Biochemist: The target is adenylate kinase from Aciduliprofundum.

Target sequence: MRVVAAGVPGVGKTSILNEVAKRSRYPIVNYGTLMFEMAQAEGLVNDRDEMRKLPVSTQRDLQRRAAEEIAKMNDVIVDTHLTIKTPAGYFPGLPKWVLDAMKPEMIVVIEASAAEIFERRKRDATRKRDFEGIEDIEEHLKVNRYTAFACSIYTGATVLILKNNEGELEKAVDRFMGALK

Starting minibinder sequence: SDNLSPEERAVMDRLDDLAATGEFADFVARAGGDPTADEVELWALAIEAAQRNEDFHDRLWFLIHFYGPH

Predicted structure:
Amino acid sequence: MRVVAAGVPGVGKTSILNEVAKRSRYPIVNYGTLMFEMAQAEGLVNDRDEMRKLPVSTQRDLQRRAAEEIAKMNDVIVDTHLTIKTPAGYFPGLPKWVLDAMKPEMIVVIEASAAEIFERRKRDATRKRDFEGIEDIEEHLKVNRYTAFACSIYTGATVLILKNNEGELEKAVDRFMGALK
Amino acid sequence: SDNLSPEERAVMDRLDDLAATGEFADFVARAGGDPTADEVELWALAIEAAQRNEDFHDRLWFLIHFYGPH
């Protein structure tokens, strides 16, 4: 099946996906990495930095072709965003053209308590999220659920919500594995 | 080629400059937390452009997924 996996920053998505990849036949596909691999295989770029130098029409063609490659896969987990929070509102990670081309069958929303996400973000010295409070994180968690259901209505995909609170990694992985076919 | 207006292209050039200097990932990561006033303005212009122009939207999506945080 074609699966999309998403969660707010600090939810532990990478840890869950790494364990699922070890225990299943499902490759984890990052959309940007797929575009780079396609461009590199076609001799368009030699390294990732050259991707931004491609003509816009070539970038758009790679975006479309990457989604078409995902749609041909019988078993795949796409690592992506449901939404990106901005000061001007939430930007969609799965716009209509992506959903139409990719044809996901399940959307996995990875969550943790807003308090745990807040503490995890504070420990991560590489992040610049000093003032996003627990209530703002709670909002983003809800917006991701709402967006997942909007994608579900549009595509017919199911929604699976996985909790990854402290000490729950193994349980979350087991639930993810149990939903894969 | 893209169908960006001169104003939309000016906004996109500012976003491309952030990608060129390696600053785009921090620009996206800061957006949900404590962005600068200039970052708030740039996001407002970028979101408005993406709502009005599909080519702008698709290129912004590309920058986020390729040069954004993981």

The structures and binding effects we discuss are all predicted, not measured.

The first variant is P35->N with D55->S. The binder's loop residue P35 rests on target P87, and its D55, in helix 4, forms a salt bridge with target R60. Where does this land relative to the start?

Structural biologist: On par in the predictions, so the start remains our baseline, the best design so far. N35 still meets target P87, and S55 hydrogen-bonds to target R60, which may compensate for the missing charge pair.

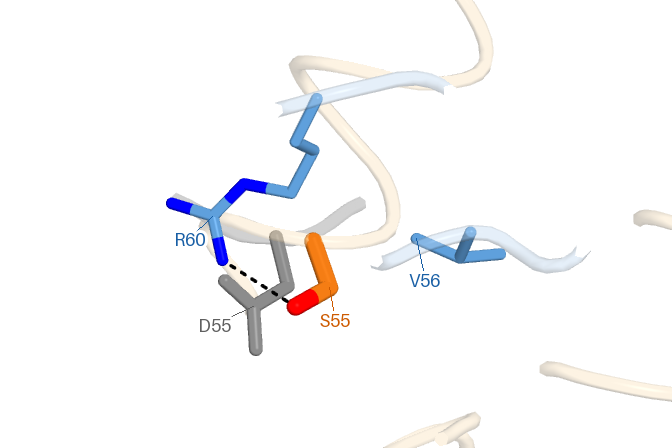
D55->S beside target V56 and R60, with the old side chain gray, the new one orange and target residues blue. Throughout, dashed lines are the polar contacts of just the one model drawn; some don't hold up in repeat predictions, and the text doesn't count them.

Biochemist: Binder D2 lies in a loop against target V56. With D2->I, does the binder become less sticky?

Structural biologist: No, it is predicted to be about equally sticky, and the baseline stays. Isoleucine only grazes target V56, so its greasy side chain probably buries little surface.

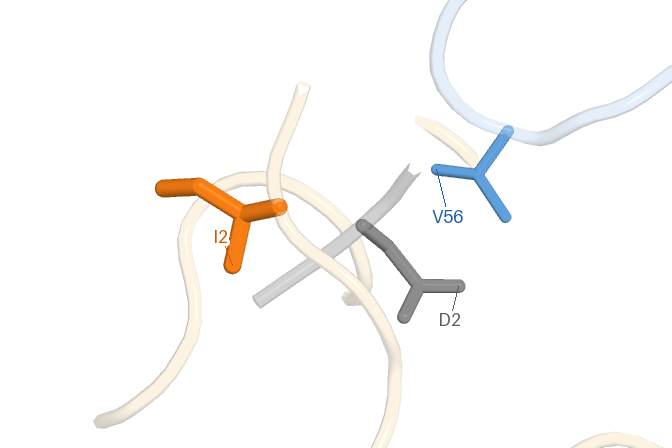
D2->I near target V56.

Biochemist: Binder A31, in helix 2, skims target K85, T86 and P87, while binder F66, in helix 4, sits against target G32, F36, R48 and M51. Does A31->W with F66->Y compromise binding?

Structural biologist: Yes, it compromises predicted binding, and neither is kept. Y66 has the same partners, W31 reaches target P9 and R121, and binder W61 loses contact with target F91. The bulky tryptophan may shift the binder, or the added hydroxyl may be costly to bury.

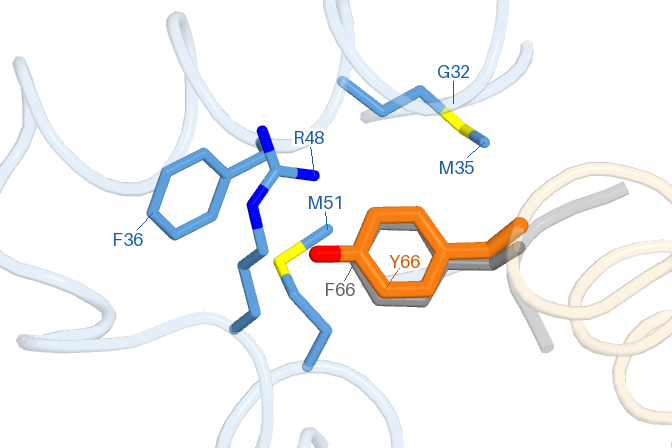
F66->Y among target G32, M35, F36, R48 and M51.

Biochemist: In helix 4, binder D55 pairs with target R60 and binder L60 touches target F91. Should D55->E with L60->I be considered a gain-of-binding variant?

Structural biologist: No, the computed effect is neutral, so the baseline holds. I60 still touches target F91, suggesting that either aliphatic shape fits. E55 lies against target V56 without the salt bridge, while binder R59 and F62 lose target V56 and Q63, respectively.

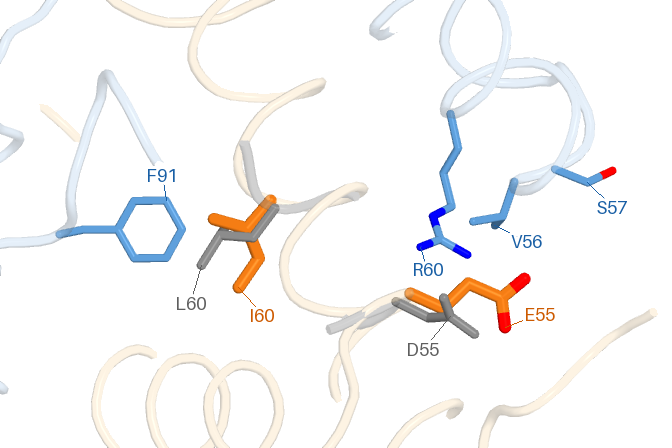
D55->E and L60->I with target V56, S57, R60 and F91.

Biochemist: Binder A31 brushes the target's K85 to P87 stretch, where binder P35 also rests. Where does A31->I with P35->G land?

Structural biologist: Far below the baseline in the predictions, and it is dropped. No reliable bound arrangement emerges, so contacts cannot explain it. Crowding by isoleucine and a floppier loop from glycine are both possible.

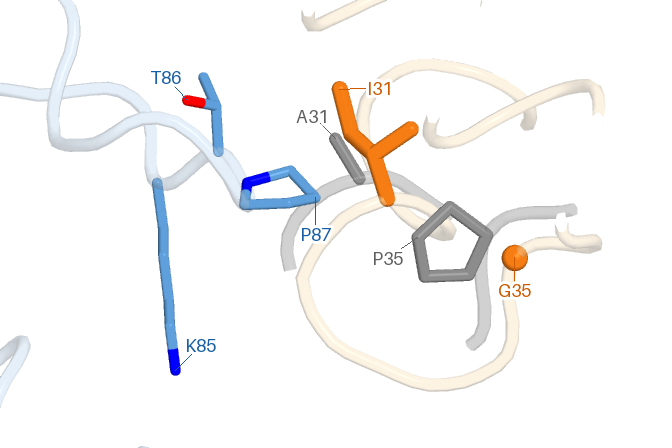
A31->I and P35->G with target K85, T86 and P87.

Biochemist: Binder W43, in helix 3, covers target T86 and P87. Binder Y67, in helix 4, leans on target R52 and hydrogen-bonds to its backbone. With W43->L and Y67->V, is the binder less sticky?

Structural biologist: Yes, it is expected to be far less sticky, so both aromatics stay. The binder cannot be placed with confidence. Smaller side chains may leave gaps, though either substitution could be responsible.

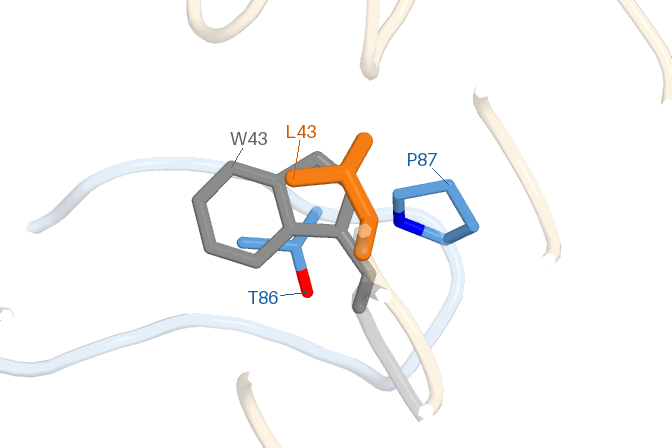
W43->L with target T86 and P87.

Biochemist: Binder R30, in helix 2, has no consistent partner, and binder R59, in helix 4, touches target V56. Does R30->M with R59->W compromise binding?

Structural biologist: No, modelled binding roughly matches the baseline, which we retain. W59 still touches target V56, and M30 meets target R129. Binder D16 and E39 gain salt bridges to target R52 and R129, respectively. Perhaps offsetting these, binder D34 approaches the like-charged target D130 and binder F62 loses target Q63.

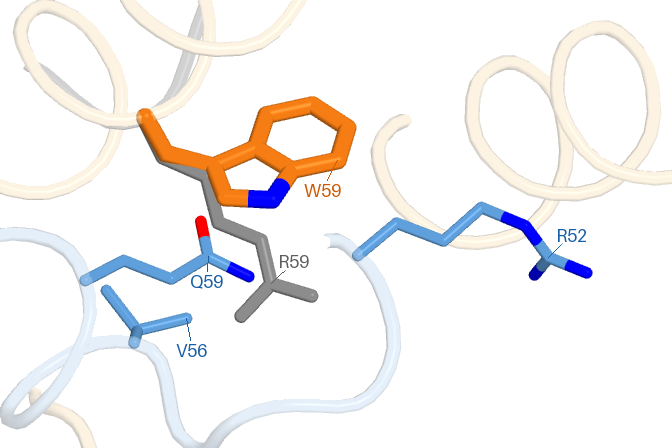
R59->W near target R52, V56 and Q59.

Biochemist: Should R59->Q alone, at that same contact with target V56, count as a gain of binding?

Structural biologist: No, it is predicted to be neutral and is not adopted. Glutamine keeps the contact, and binder D16 again pairs with target R52. Position 59 seems to tolerate quite different side chains.

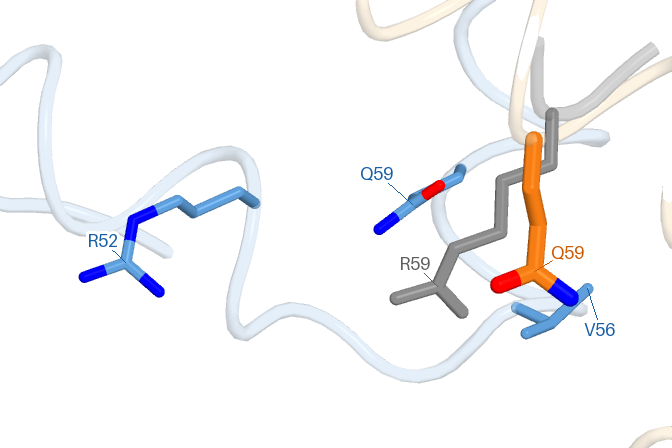
R59->Q near target R52, V56 and Q59.

Biochemist: Binder H57, in helix 4, sits against target F91. Where does H57->F land?

Structural biologist: Far above the baseline in predicted binding, and it becomes the new baseline. Phenylalanine touches target P92 and P95 as well as F91, and its nonpolar ring probably suits this hydrophobic patch better than polar histidine. Binder E54 also gains a salt bridge to target R60, while binder R59 leaves target V56.

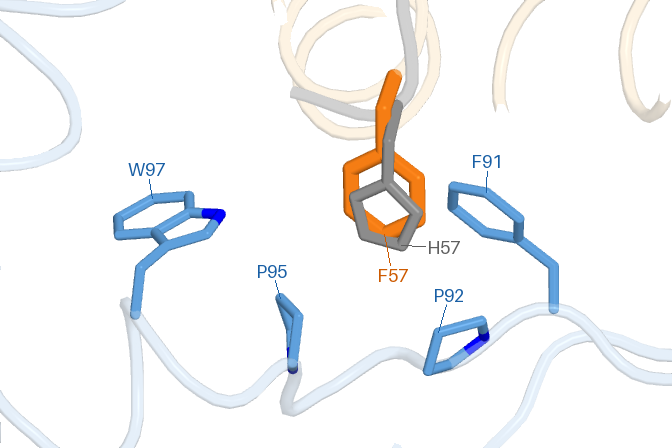
H57->F among target F91, P92, P95 and W97.

Biochemist: Binder D55 now touches target V56 besides pairing with target R60. With D55->V, does the binder become less sticky?

Structural biologist: No, about equally sticky by prediction, so D55 stays. Valine rests against target R60, suggesting again that this salt bridge is dispensable. Elsewhere, binder D34 meets the like-charged target D130, and binder A20 loses target R52.

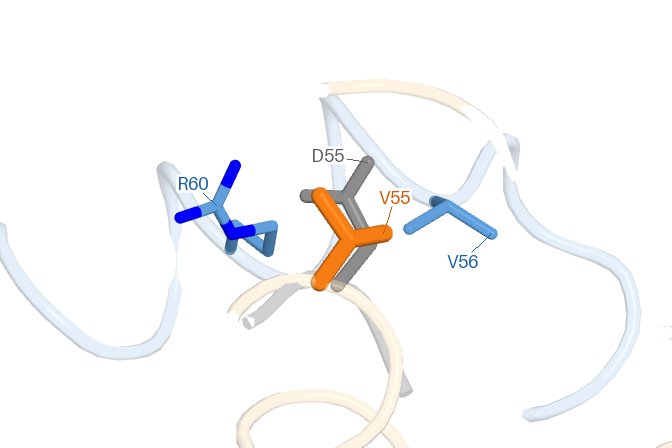
D55->V beside target V56 and R60.

Biochemist: Binder F57 contacts target F91, P92 and P95. Does F57->Y compromise binding?

Structural biologist: Yes, predicted binding falls sharply, and F57 stays. Tyrosine keeps target F91 and P95 but loses P92. Binder A20, E54 and H65 also lose interactions with target R52, R60 and H81, respectively. Only a hydroxyl is added, so this patch appears to disfavor polar groups, consistent with the histidine result.

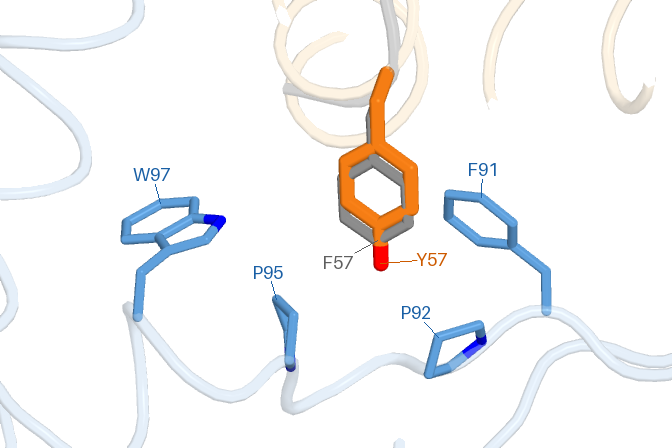
F57->Y among target F91, P92, P95 and W97.

Biochemist: Binder L4, in a loop, has no regular target contact, while binder F62, in helix 4, nestles against target M35, M51 and Q59. Is L4->F with F62->Q a gain-of-binding variant?

Structural biologist: No, it loses predicted binding and is set aside. F4 reaches target V56. Q62 touches target M35, Q59 and Q63 and hydrogen-bonds to the Q59 backbone, but misses M51. Binder A20 and D58 lose packing against target R52 and R60, respectively. These losses may matter, but neither substitution can be singled out.

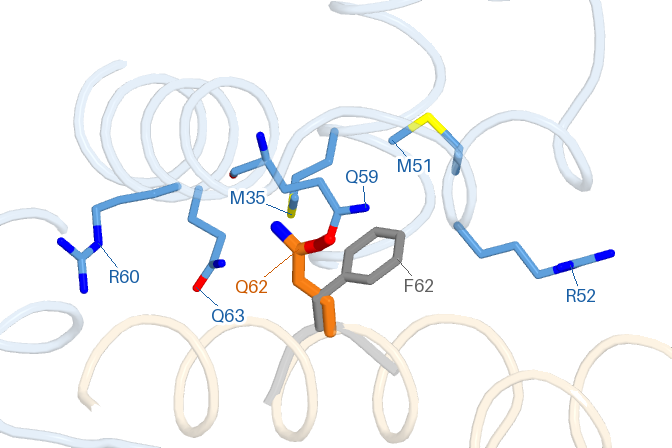
F62->Q with target M35, M51, Q59 and Q63.

Biochemist: Binder A20, in helix 1, touches target R52. Binder D58, in helix 4, forms salt bridges with target R60 and R64, a hydrogen bond with W97, and backbone hydrogen bonds with Q59 and Q63. Where does A20->I with D58->N land?

Structural biologist: Below the baseline as modelled, so neither carries forward. I20 still meets target R52. N58 keeps the bonds to target Q63 and W97 but lacks the salt bridges, and binder E54 loses its bridge to target R60. Weaker charge pairing may contribute, as may the bulk of isoleucine.

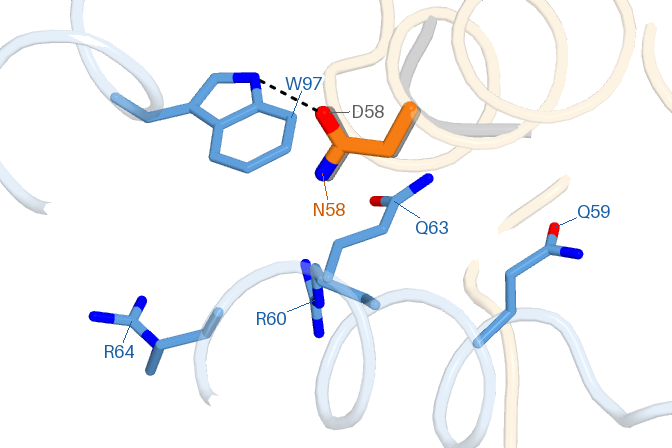
D58->N with target Q59, R60, Q63, R64 and W97.

Biochemist: Binder F62 lies on target M35, M51 and Q59, and binder F66 on target G32, F36, R48 and M51. With F62->Q and F66->V, is the binder less sticky?

Structural biologist: No, it is predicted to be stickier, and both enter the baseline. Q62 touches target M35 and Q59 and hydrogen-bonds to Q63. V66 touches target R48 and M51, with a backbone hydrogen bond to R48.

Binder R59, W61 and Y67 gain target V56, M35 and R48, respectively, although some contacts with target R52 and R60 go. Smaller side chains may let helix 4 settle differently. Since F62->Q also appears in a losing pair, its company seems to matter.

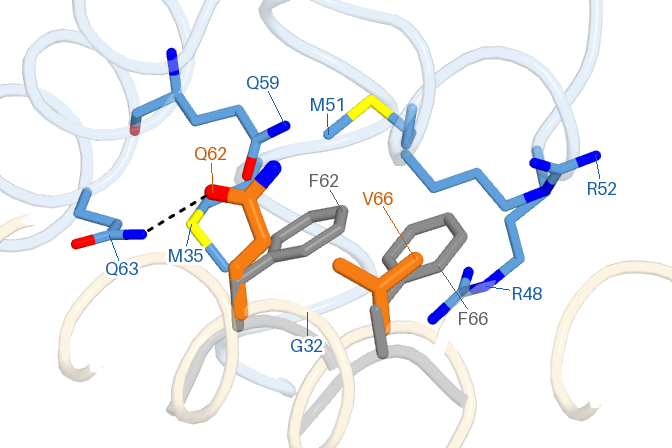
F62->Q and F66->V with target M35, R48, M51, Q59 and Q63.

Biochemist: Binder Q62 and V66 now bond to target Q63 and R48 and touch target M35 and M51, respectively. Does Q62->T with V66->F compromise binding?

Structural biologist: Yes, severely in the predictions, so the baseline stands. T62 keeps the bond to target Q63 but loses M35 and Q59. F66 touches target G32 and M51 but loses R48, and binder W61 loses target M35. Threonine may be too short, and its branching is less favorable in a helix, but the returning ring could also interfere.

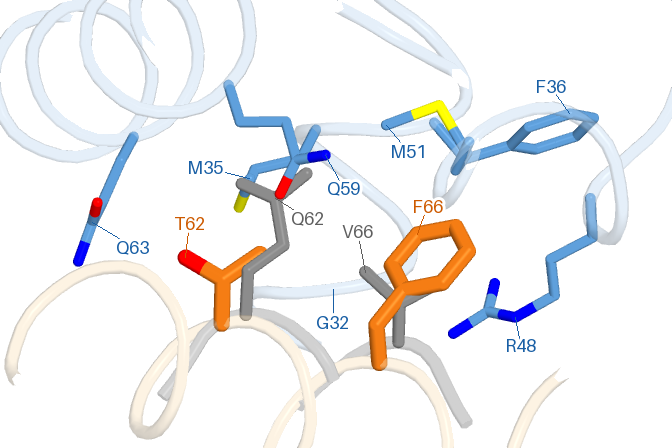
Q62->T and V66->F with target G32, M35, R48, M51, Q59 and Q63.

Biochemist: Binder A29, in helix 2, has no steady partner. Binder D58 pairs with target R60 and has a backbone hydrogen bond to target Q63. Should A29->E with D58->A be considered a gain-of-binding variant?

Structural biologist: Yes, it gains computed binding and becomes the baseline. E29 forms salt bridges with target R127 and R129, while A58 rests on target R60 and keeps the backbone bond. Binder D26 and D16 also pair with target R127 and R52, respectively. The new charge pairs plausibly help, though neither substitution is isolated. Charge at 58 appears dispensable here, which cautions against blaming the earlier asparagine result on charge alone.

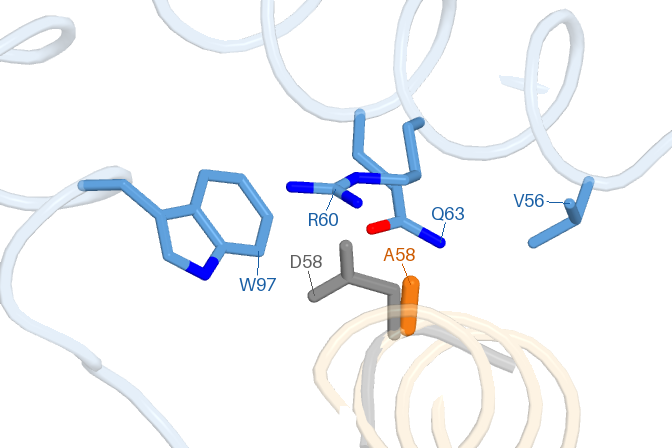
D58->A with target V56, R60, Q63 and W97.

Biochemist: Binder A19, in helix 1, lightly brushes target D49 and R52, and binder G33, in helix 2, just reaches target F131 and E132. Where does A19->Y with G33->A land?

Structural biologist: Below the baseline by prediction, and it is not kept. Y19 touches target D49 and R52 and hydrogen-bonds to D49, while A33 meets target E132. Target W97 gains binder F57 but loses binder W61, and binder D16 loses packing against target R52. The added bulk may disturb the fit, but the contacts give no clear cause.

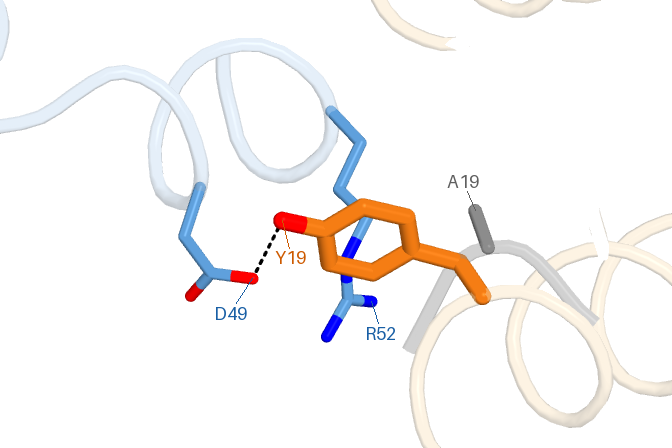
A19->Y beside target D49 and R52.

Biochemist: Which design is best overall?

Structural biologist: The one carrying A29->E, H57->F, D58->A, F62->Q and F66->V. It is predicted to bind far better than the start, with a confidently modelled interface.

Final sequence: SDNLSPEERAVMDRLDDLAATGEFADFVERAGGDPTADEVELWALAIEAAQRNEDFFARLWQLIHVYGPH

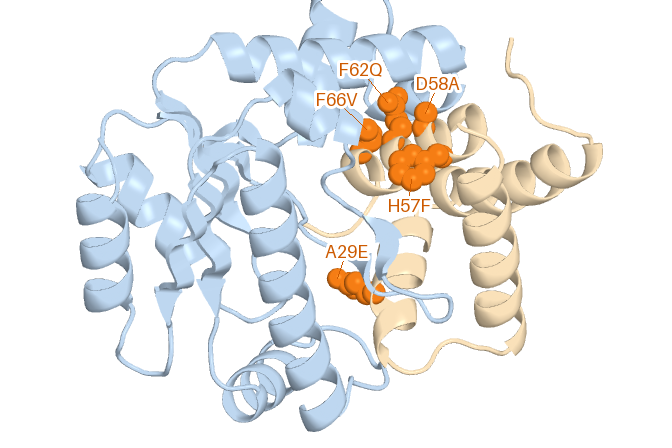
The final complex, with the target pale blue, the binder pale orange and side chains that differ from the start as orange spheres.

Biochemist: What does this target want from a binder?

Structural biologist: The predictions favor a hydrophobic face on binder helix 4, with F57, L60, W61 and I64 gathered around target F91. Phenylalanine at 57 has the clearest support, while the case for W61 and I64 rests on their contacts alone. Along the same helix, glutamine at 62 with valine at 66 is favored as a pair, H65 hydrogen-bonds to target T80, and Y67 bonds to the target backbone at R48, D49 and R52.

Around that core, binder P35, V40, W43 and I47 cover the target's T86 to A88 loop. Glutamate at binder 29, facing target R127 and R129, is favored together with alanine at 58. Binder positions 2, 55 and 59 tolerate the substitutions tried.

Above all, the predictions argue against a polar ring at 57. They also disfavor shrinking W43 and Y67 together, pairing T62 with F66, and combining I31 with G35. Extra bulk at binder 19, 20 or 31 appears only in losing pairs, so it deserves caution even where it adds contacts.